Mutating a nanobody against a YCII-related domain-containing protein

The target was a YCII-related domain-containing protein from an Actinomycetes bacterium.

Target sequence: MRDAKTVALVLRGHAWRDELTMREQAEIGGHLGLMVRLSREGVIEAAGPFSLPDERLEGDALGFILFADADLETATQALEDDPARAAGTVAYKVLPWYR

Starting nanobody, numbered sequentially along the chain: QVQLVESGGGLVQAGGSLRLSCAASGRIYSTDVMGWFRQAPGKEREFVAVVVGAGRYTDYAHSVKGRFTISRDNAKNTVYLQMNSLKPEDTAVYYCAVLGWGYRGFQPAYWGQGTQVTVSS

Structure prediction before any mutation:
């Protein structure tokens, strides 16, 4: 039987500053703080960045998130509190992932 | 890779305070997320507190919230744990850790040697 998991791509947002490293972006600490909390709460099964903190982003994607049990709507709601999303630094694309 | 040196442990009476320090050195870019864990005799190592980035974003275990404060001095690459209103159940070896992402979310990647905290009644 094939199950769908929910994933989110973390993408550069409209306020992303290309001249700055990942670490230097506005509210990126808040983004990381949310990821830590969701991981501790068991909401996130796995997550990780595609670039190191002192690198500049090459392309549009910062990383991805694999949700433990959330459906698309629940995952989207969990990400709405991201300060980096509110600041426009990052954007999310929430998708089903069929294993 | 990363070396973590804890200090500040000791013996203190219930109701007292201690401040733990953790100096990080070495070449690891993931030192943006650091935390404290503790292990009481006969128990599993448990999460205490985490600080992200320059110290603006923190989280705590329920049992220490309101009594413990984690902070970070980025210039010294040092993380602190201010422990107030200490209770005997806080008695444990306290470990500093650098955390990274993995298959099960957020996990410690490097550990310090630990520092003993003993709270007497």
């Amino acid at each position: 039987m094939r199950d769908a998991k929910t994933v989110a791509l973390v993408l550069r947002g409209h306020a992303w500053r290309d001249e700055l490293t990942m670490r230097e972006q506005a509210e990126i600490g808040g983004h990381l703080g949310l990821m830590v909390r969701l991981s501790r709460e068991g909401v996130i099964e796995a997550a990780g960045p595609f670039s190191l903190p002192d690198e500049r982003l090459e392309g549009d994607a910062l990383g991805f998130i694999l949700f433990a049990d959330a459906d698309l709507e629940t995952a989207t709601q969990a990400l709405e509190d991201d300060p980096a999303r509110a600041a426009g630094t990052v954007a999310y694309k929430v998708l089903p992932w069929y294993r | 890779q990363v070396q973590l040196v804890e200090s500040g442990g000791g013996l203190v009476q219930a109701g007292g305070s201690l401040r733990l320090s953790c100096a990080a050195s070495g070449r690891i870019y993931s030192t943006d997320v650091m935390g404290w864990f503790r292990q009481a005799p006969g128990k599993e190592r448990e999460f205490v507190a985490v600080v992200v980035g320059a110290g603006r974003y923190t989280d705590y275990a329920h049992s220490v919230k309101g009594r413990f404060t984690i902070s970070r001095d980025n210039a010294k690459n040092t993380v602190y744990l201010q422990m107030n209103s200490l209770k005997p159940e806080d008695t444990a070896v306290y470990y500093c850790a650098v955390l990274g992402w993995g298959y099960r979310g957020f996990q410690p990647a490097y550990w310090g040697q630990g520092t003993q905290v003993t709270v007497s009644s």

Nothing was measured at the bench, and all structures and effects on binding here are a model's predictions.

D32W left the modelled interaction about as strong as in the starting design, the first incumbent. In the binder's CDR1, Asp32 had formed a salt bridge with Arg23 of the target. Tryptophan gave up that charge pair but lay against the target's Arg23 and Leu32, so its broad ring probably made up the difference.

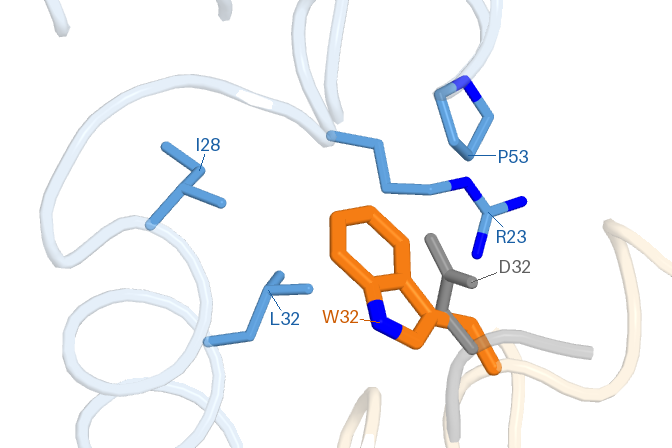
D32W beside target Arg23 and Leu32, with the old side chain gray, the new one orange and target residues blue. The close-ups each come from a single predicted structure, whose polar contacts are dashed; only those that persist from model to model count as bonds in the text.

D59I was predicted to diminish binding sharply. Asp59, in CDR2, had been salt-bridged to Arg40 on a target helix, and with isoleucine the model could no longer place the nanobody reliably. A hydrocarbon side chain offers nothing to the arginine's charge, which suggests that this ion pair helped anchor the complex.

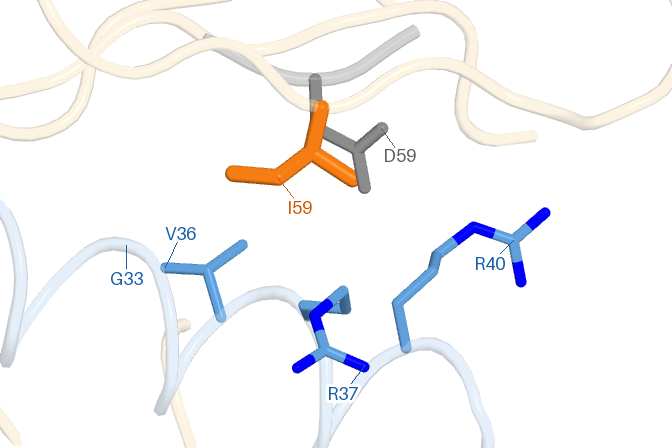
D59I near target Val36, Arg37 and Arg40.

The variant Y29A+V52W+G105K was less likely to bind, by the model. In the incumbent, Tyr29 rested on the target's Leu52 and Pro53, Val52 met its Leu32 and Val36, and Gly105 made a main-chain hydrogen bond with its Glu45. The variant removed a ring at the first site and added bulk at the others. Its placement was uncertain, and no single mutation could be blamed.

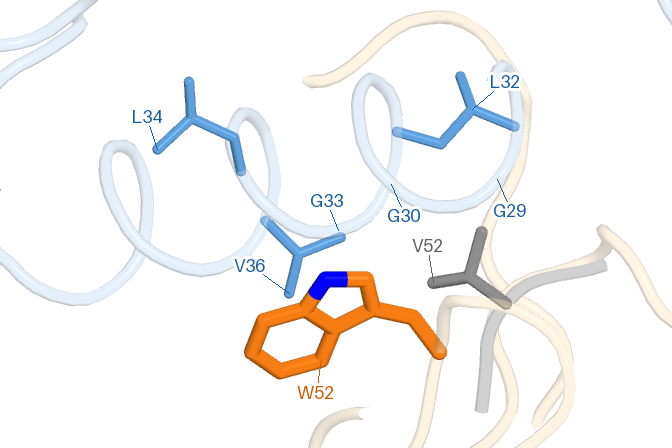
V52W among target Gly29, Leu32, Gly33 and Val36.

V52Y+D59I+R104Y was expected to reduce affinity greatly, and it yielded no dependable docking. It put a large ring in place of the binder's compact Val52, removed the partner for target Arg40, and replaced Arg104, which had only grazed the target's Ser39 and Glu45. D59I had been very damaging alone, so this result said little about either tyrosine.

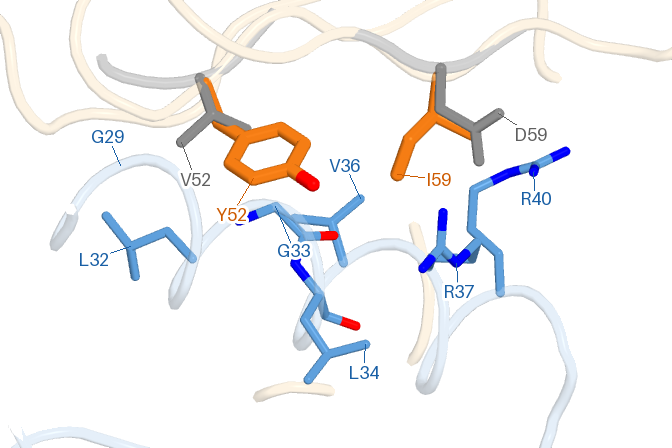
V52Y and D59I laid onto the earlier design's pose, near target Leu32, Val36 and Arg40.

With Y29F, predicted binding was essentially unchanged. The CDR1 tyrosine had sat against the target's Leu52 and Pro53, whereas phenylalanine lay along target Arg23 and made a backbone hydrogen bond to it. Apparently neither the hydroxyl nor the ring's original resting place was essential.

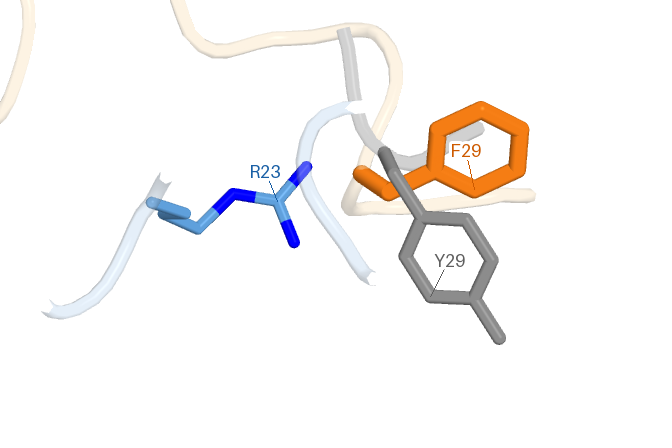
Y29F beside target Arg23, with the old binder laid onto the new pose.

Y29R+V33M+W101R made the modelled interaction much weaker. The binder's Tyr29 had leaned on target Leu52 and Pro53, Val33 on target Val36, and Trp101 of CDR3 on a patch formed by target Met35, Ala47, Gly48 and Pro49. Charged arginines would be poor partners for such nonpolar surfaces, and methionine might have crowded the helix. With no trustworthy structure, these possibilities could not be separated.

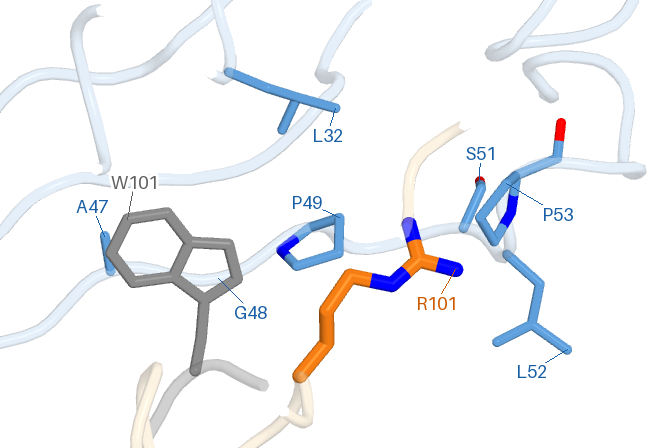
W101R laid onto the earlier design's pose, near target Ala47, Gly48 and Pro49.

R104L neither stabilized nor destabilized the predicted complex appreciably. The CDR3 arginine had brushed the target's Ser39 and Glu45, and leucine was just as marginal beside Glu45 and Ala47. Elsewhere, binder Tyr60 gained a backbone hydrogen bond to target Arg40, while Trp101 lost touch with target Met35. The positive charge seemed to contribute little, despite the nearby glutamate.

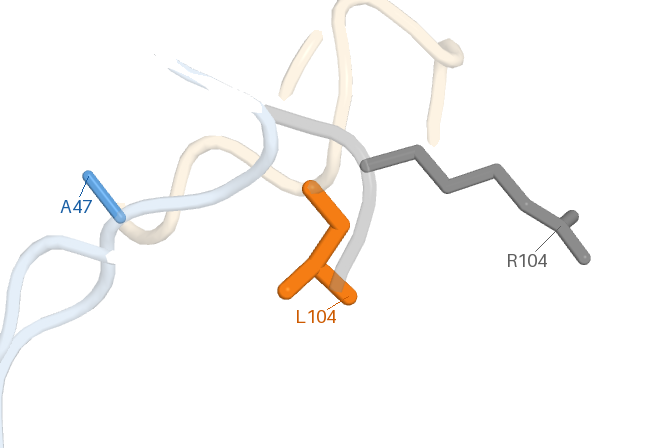
R104L near target Ala47, with the old binder laid onto the new pose.

W101Y was about as likely to bind as the incumbent, by the model. The smaller ring still covered the target's Ala47, Gly48 and Pro49 but no longer reached Met35, and the binder's Phe106 lost its backbone hydrogen bond to target Ser39. Covering those strand residues with a flat ring was apparently enough to compensate.

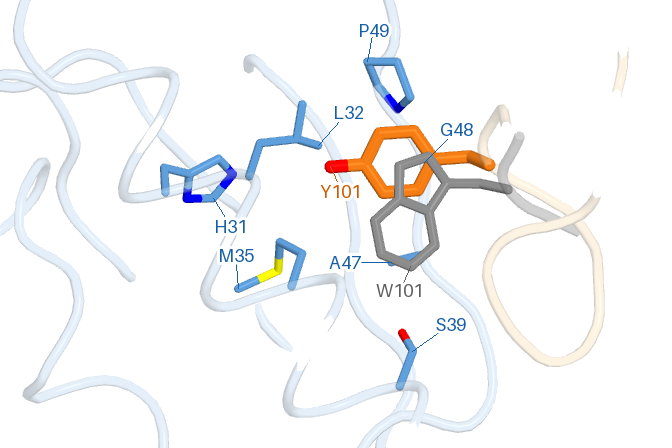
W101Y against target Met35, Ala47, Gly48 and Pro49.

Expected affinity also held steady with Y103R. The CDR3 tyrosine had only skimmed the target's Glu45 and Ala46, and arginine stayed at the fringe of Glu45 without forming a salt bridge. An opposite charge nearby evidently need not become a useful pair.

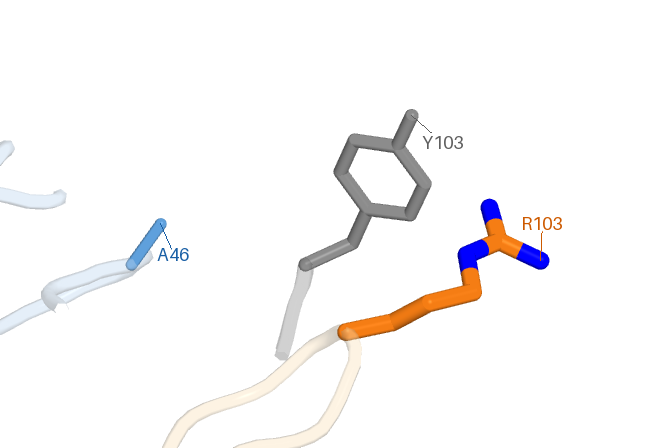
Y103R near target Ala46.

V52H was predicted to destabilize the complex. Valine in CDR2 had fitted against Leu32 and Val36 on the target helix, and with histidine no binding mode was well defined. The ring is both larger and more polar than valine, and either property could have spoiled a close hydrophobic fit.

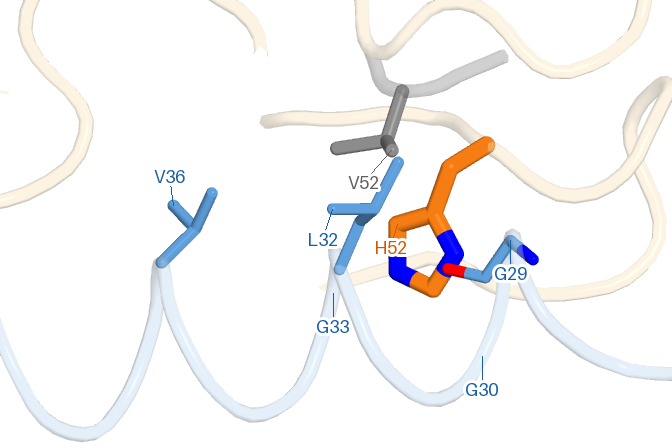
V52H facing target Leu32, Gly33 and Val36.

For D32S+G105H+F106H, the modelled interaction became far weaker and the binding geometry uncertain. Serine could not preserve the salt bridge to target Arg23. The histidines replaced Gly105, whose backbone bonded to target Glu45, and Phe106, which touched target Val36 and made a backbone hydrogen bond to Ser39. Added polarity against the valine was one plausible cost among several.

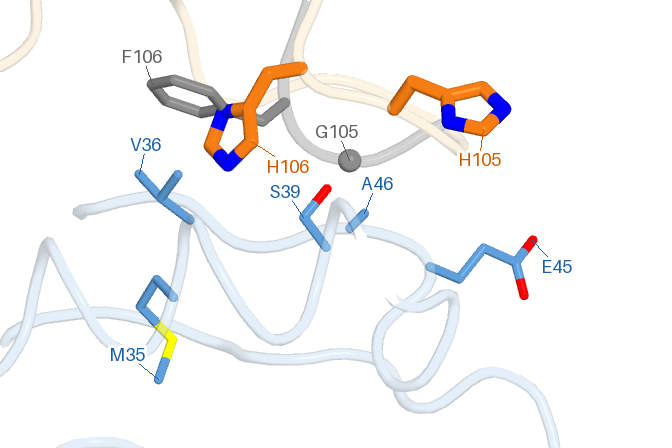
G105H and F106H near target Val36, Ser39 and Glu45.

M34F+W101F+R104G had no clear effect on predicted binding. Binder position 34, in CDR1, made no lasting contact with the target as either residue. Phe101 kept to the target's Ala47, Gly48 and Pro49 without reaching Met35, much as tyrosine had. Gly104 made a main-chain hydrogen bond with target Glu45, where arginine had scarcely made contact, hinting that the backbone here mattered more than the side chain.

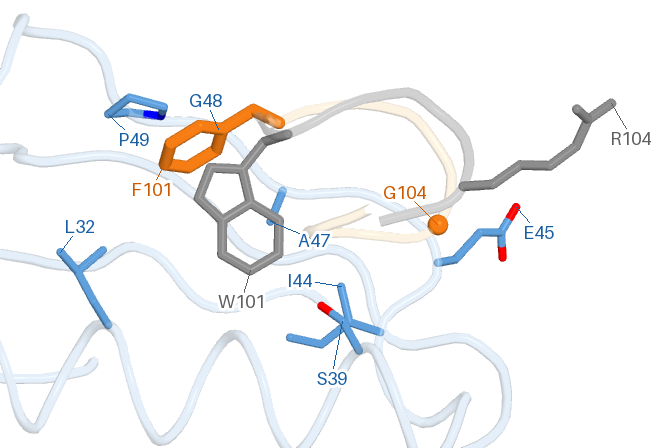
W101F and R104G near target Glu45, Ala47, Gly48 and Pro49.

R56G left expected affinity about where it was. Arg56 of CDR2 had formed a salt bridge with Glu27 in a target loop, and glycine made no persistent contact. That ion pair therefore looked dispensable, perhaps because water competes well for charges on flexible side chains.

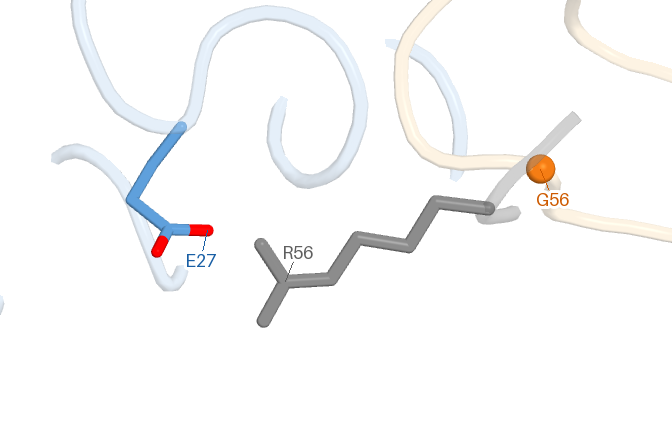
R56G beside target Glu27.

R56P+D59G+F106N was much less likely to bind, by the model, which found no reliable placement for it. The mutations removed the binder's salt bridges to target Glu27 and Arg40, constrained the CDR2 backbone with proline, and put a polar amide where phenylalanine had met target Val36. Losing Asp59 was a reasonable suspect given the earlier result, though the other changes could also have contributed.

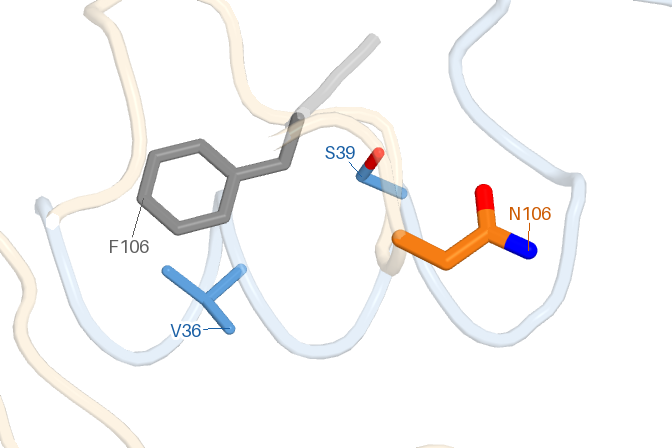
F106N laid onto the earlier design's pose, near target Val36 and Ser39.

D32Y+W101L+G102L was predicted to diminish binding. It removed the charge paired with target Arg23, took the ring off the target's Met35 and Ala47 to Pro49, and added a side chain to Gly102, which had hovered beside the strand from Glu45 to Ala47. Crowding at that glycine was conceivable, but the modelled complex was too uncertain to identify a cause.

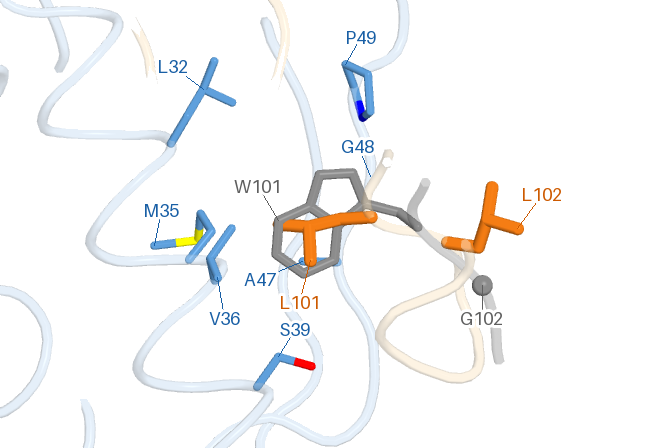
W101L and G102L near target Met35, Ala47, Gly48 and Pro49.

W101I was predicted to boost binding, and it became the incumbent. Where tryptophan had spread over the target's Met35 and Ala47 to Pro49, isoleucine sat against Pro49 and Pro53. The binder's Tyr103 now touched target Val36 and made a main-chain hydrogen bond with Ala47, while Phe106 traded its hydrogen bond to target Ser39 for a packing contact. The gain may have come from this resettling of CDR3 around a smaller hydrophobic residue.

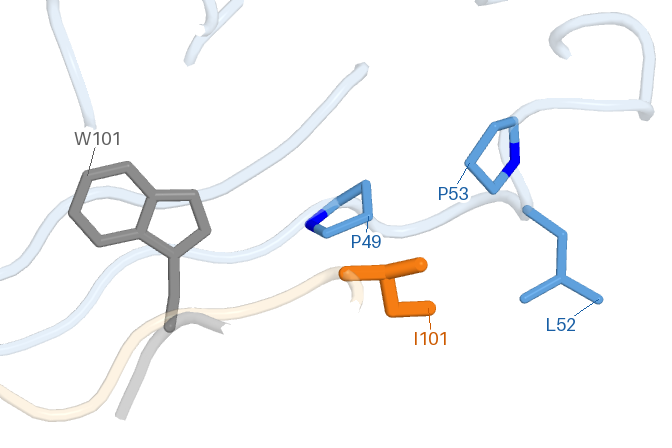
W101I near target Pro49, Leu52 and Pro53, with the old binder laid onto the new pose.

I101W+R104K+F106L was expected to enhance affinity greatly over the isoleucine design, and it took over as incumbent. The restored Trp101 left Pro53 and covered the target's Leu32, Met35, Ala47, Gly48 and Pro49. Lys104 made a main-chain hydrogen bond with target Glu45, which arginine had only brushed. Phe106 had lain against target Val36, Ser39 and Arg40, whereas Leu106 nestled against Met35 and Val36 and made a backbone hydrogen bond to Ser39.

The pairing with the target strand moved as well. Binder Gly102 now bonded to the Ala47 backbone in place of Tyr103, which also left target Val36, and Gly105 gave up its bond to Glu45. Since the starting design already had Trp101, the advance over it came from R104K, F106L or both. Leucine may have fitted the helix better and let the loop lie closer, but neither mutation was tested alone.

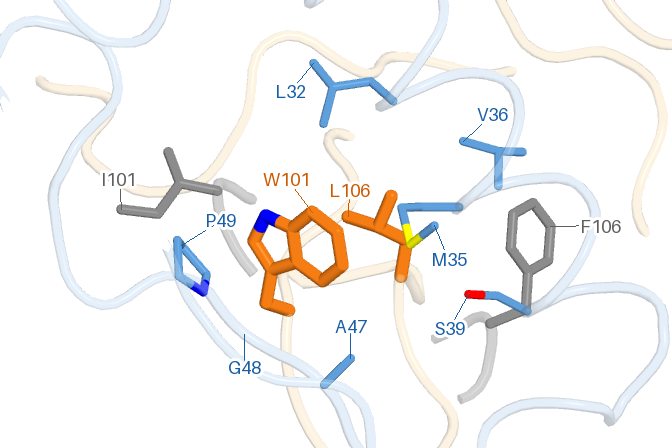
I101W and F106L near target Leu32, Met35, Val36 and Pro49, with the old binder laid onto the new pose.

G102W was predicted to destabilize this complex severely. Glycine's main-chain hydrogen bond with target Ala47 disappeared, tryptophan made only glancing contact with Ala47 and Gly48, and the binder shifted. Its Trp101 came away from the target's Met35, Ala47 and Gly48 and met Met22 instead. New contacts from binder Tyr29 to target Arg23 and from Tyr60 to target Arg40 did not compensate. There was probably no room for a bulky side chain where the backbones met.

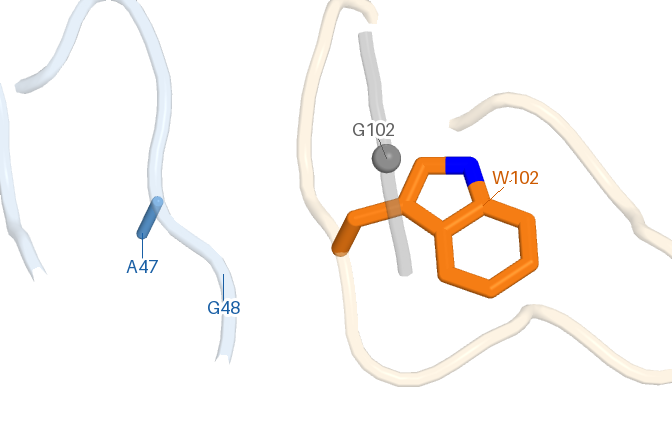
G102W near target Ala47 and Gly48, with the old binder laid onto the new pose.

D32V weakened the modelled interaction greatly. The salt bridge to target Arg23 was lost, and valine found no lasting partner. Binder Thr31 moved against the target's Arg23 and Leu32, and Tyr29 against its Asp54, but Trp101 lost its hold on the target's Leu32, Gly48 and Pro49. Tryptophan had been tolerated at position 32 in the starting design, so valine may have lacked both the charge and the reach to engage the arginine, although the CDR3 sequence also differed between those tests.

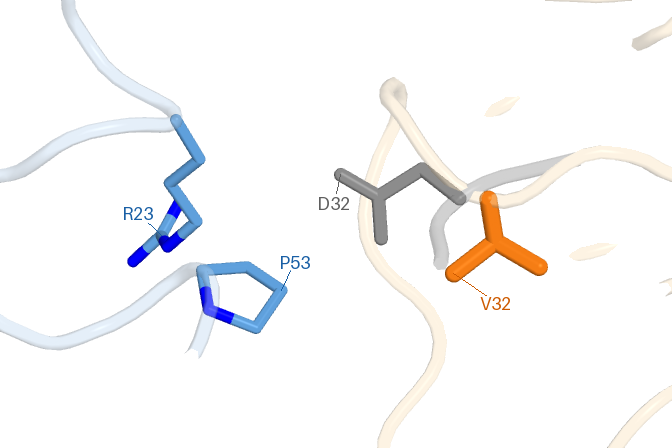
D32V near target Arg23 and Pro53.

The best design overall was the one reached through I101W+R104K+F106L. It differed from the start only by R104K+F106L, was predicted to bind far more strongly, and had a confidently modelled interface.

Final sequence: QVQLVESGGGLVQAGGSLRLSCAASGRIYSTDVMGWFRQAPGKEREFVAVVVGAGRYTDYAHSVKGRFTISRDNAKNTVYLQMNSLKPEDTAVYYCAVLGWGYKGLQPAYWGQGTQVTVSS

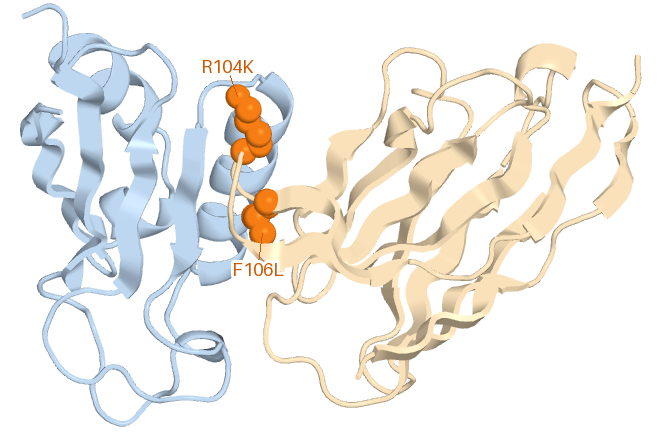
The whole final complex, with the target pale blue, the binder pale orange and the side chains that differ from the start as orange spheres.

For this target, the predictions favor hydrophobic cover over the helix bearing Leu32, Met35 and Val36 and the neighboring strand from Ala47 to Pro49. In the best design, the binder supplied it with valines at 33, 50 and 52, leucine at 106 and tryptophan at 101. Position 101 accepted other aromatics and, in the starting background, did better with isoleucine, so its best occupant seems to depend on the rest of the loop. The predictions also favor a CDR3 that pairs its backbone with the target strand, through Gly102 to Ala47 and Lys104 to Glu45.

Among the charged positions, the model favors keeping binder Asp59 opposite target Arg40, which framework Phe47 also touched, and binder Asp32 opposite target Arg23, where tryptophan was the only substitute shown to be tolerated. Binder Arg56 and the side chains at 103 and 104 were more forgiving in the starting design. The changes to avoid are bulk at 102, a larger polar residue at 52, and a short aliphatic side chain in place of either aspartate. Polar or charged residues against the hydrophobic patch at 101 and 106 also look unfavorable, though they were seen only in combination with other mutations.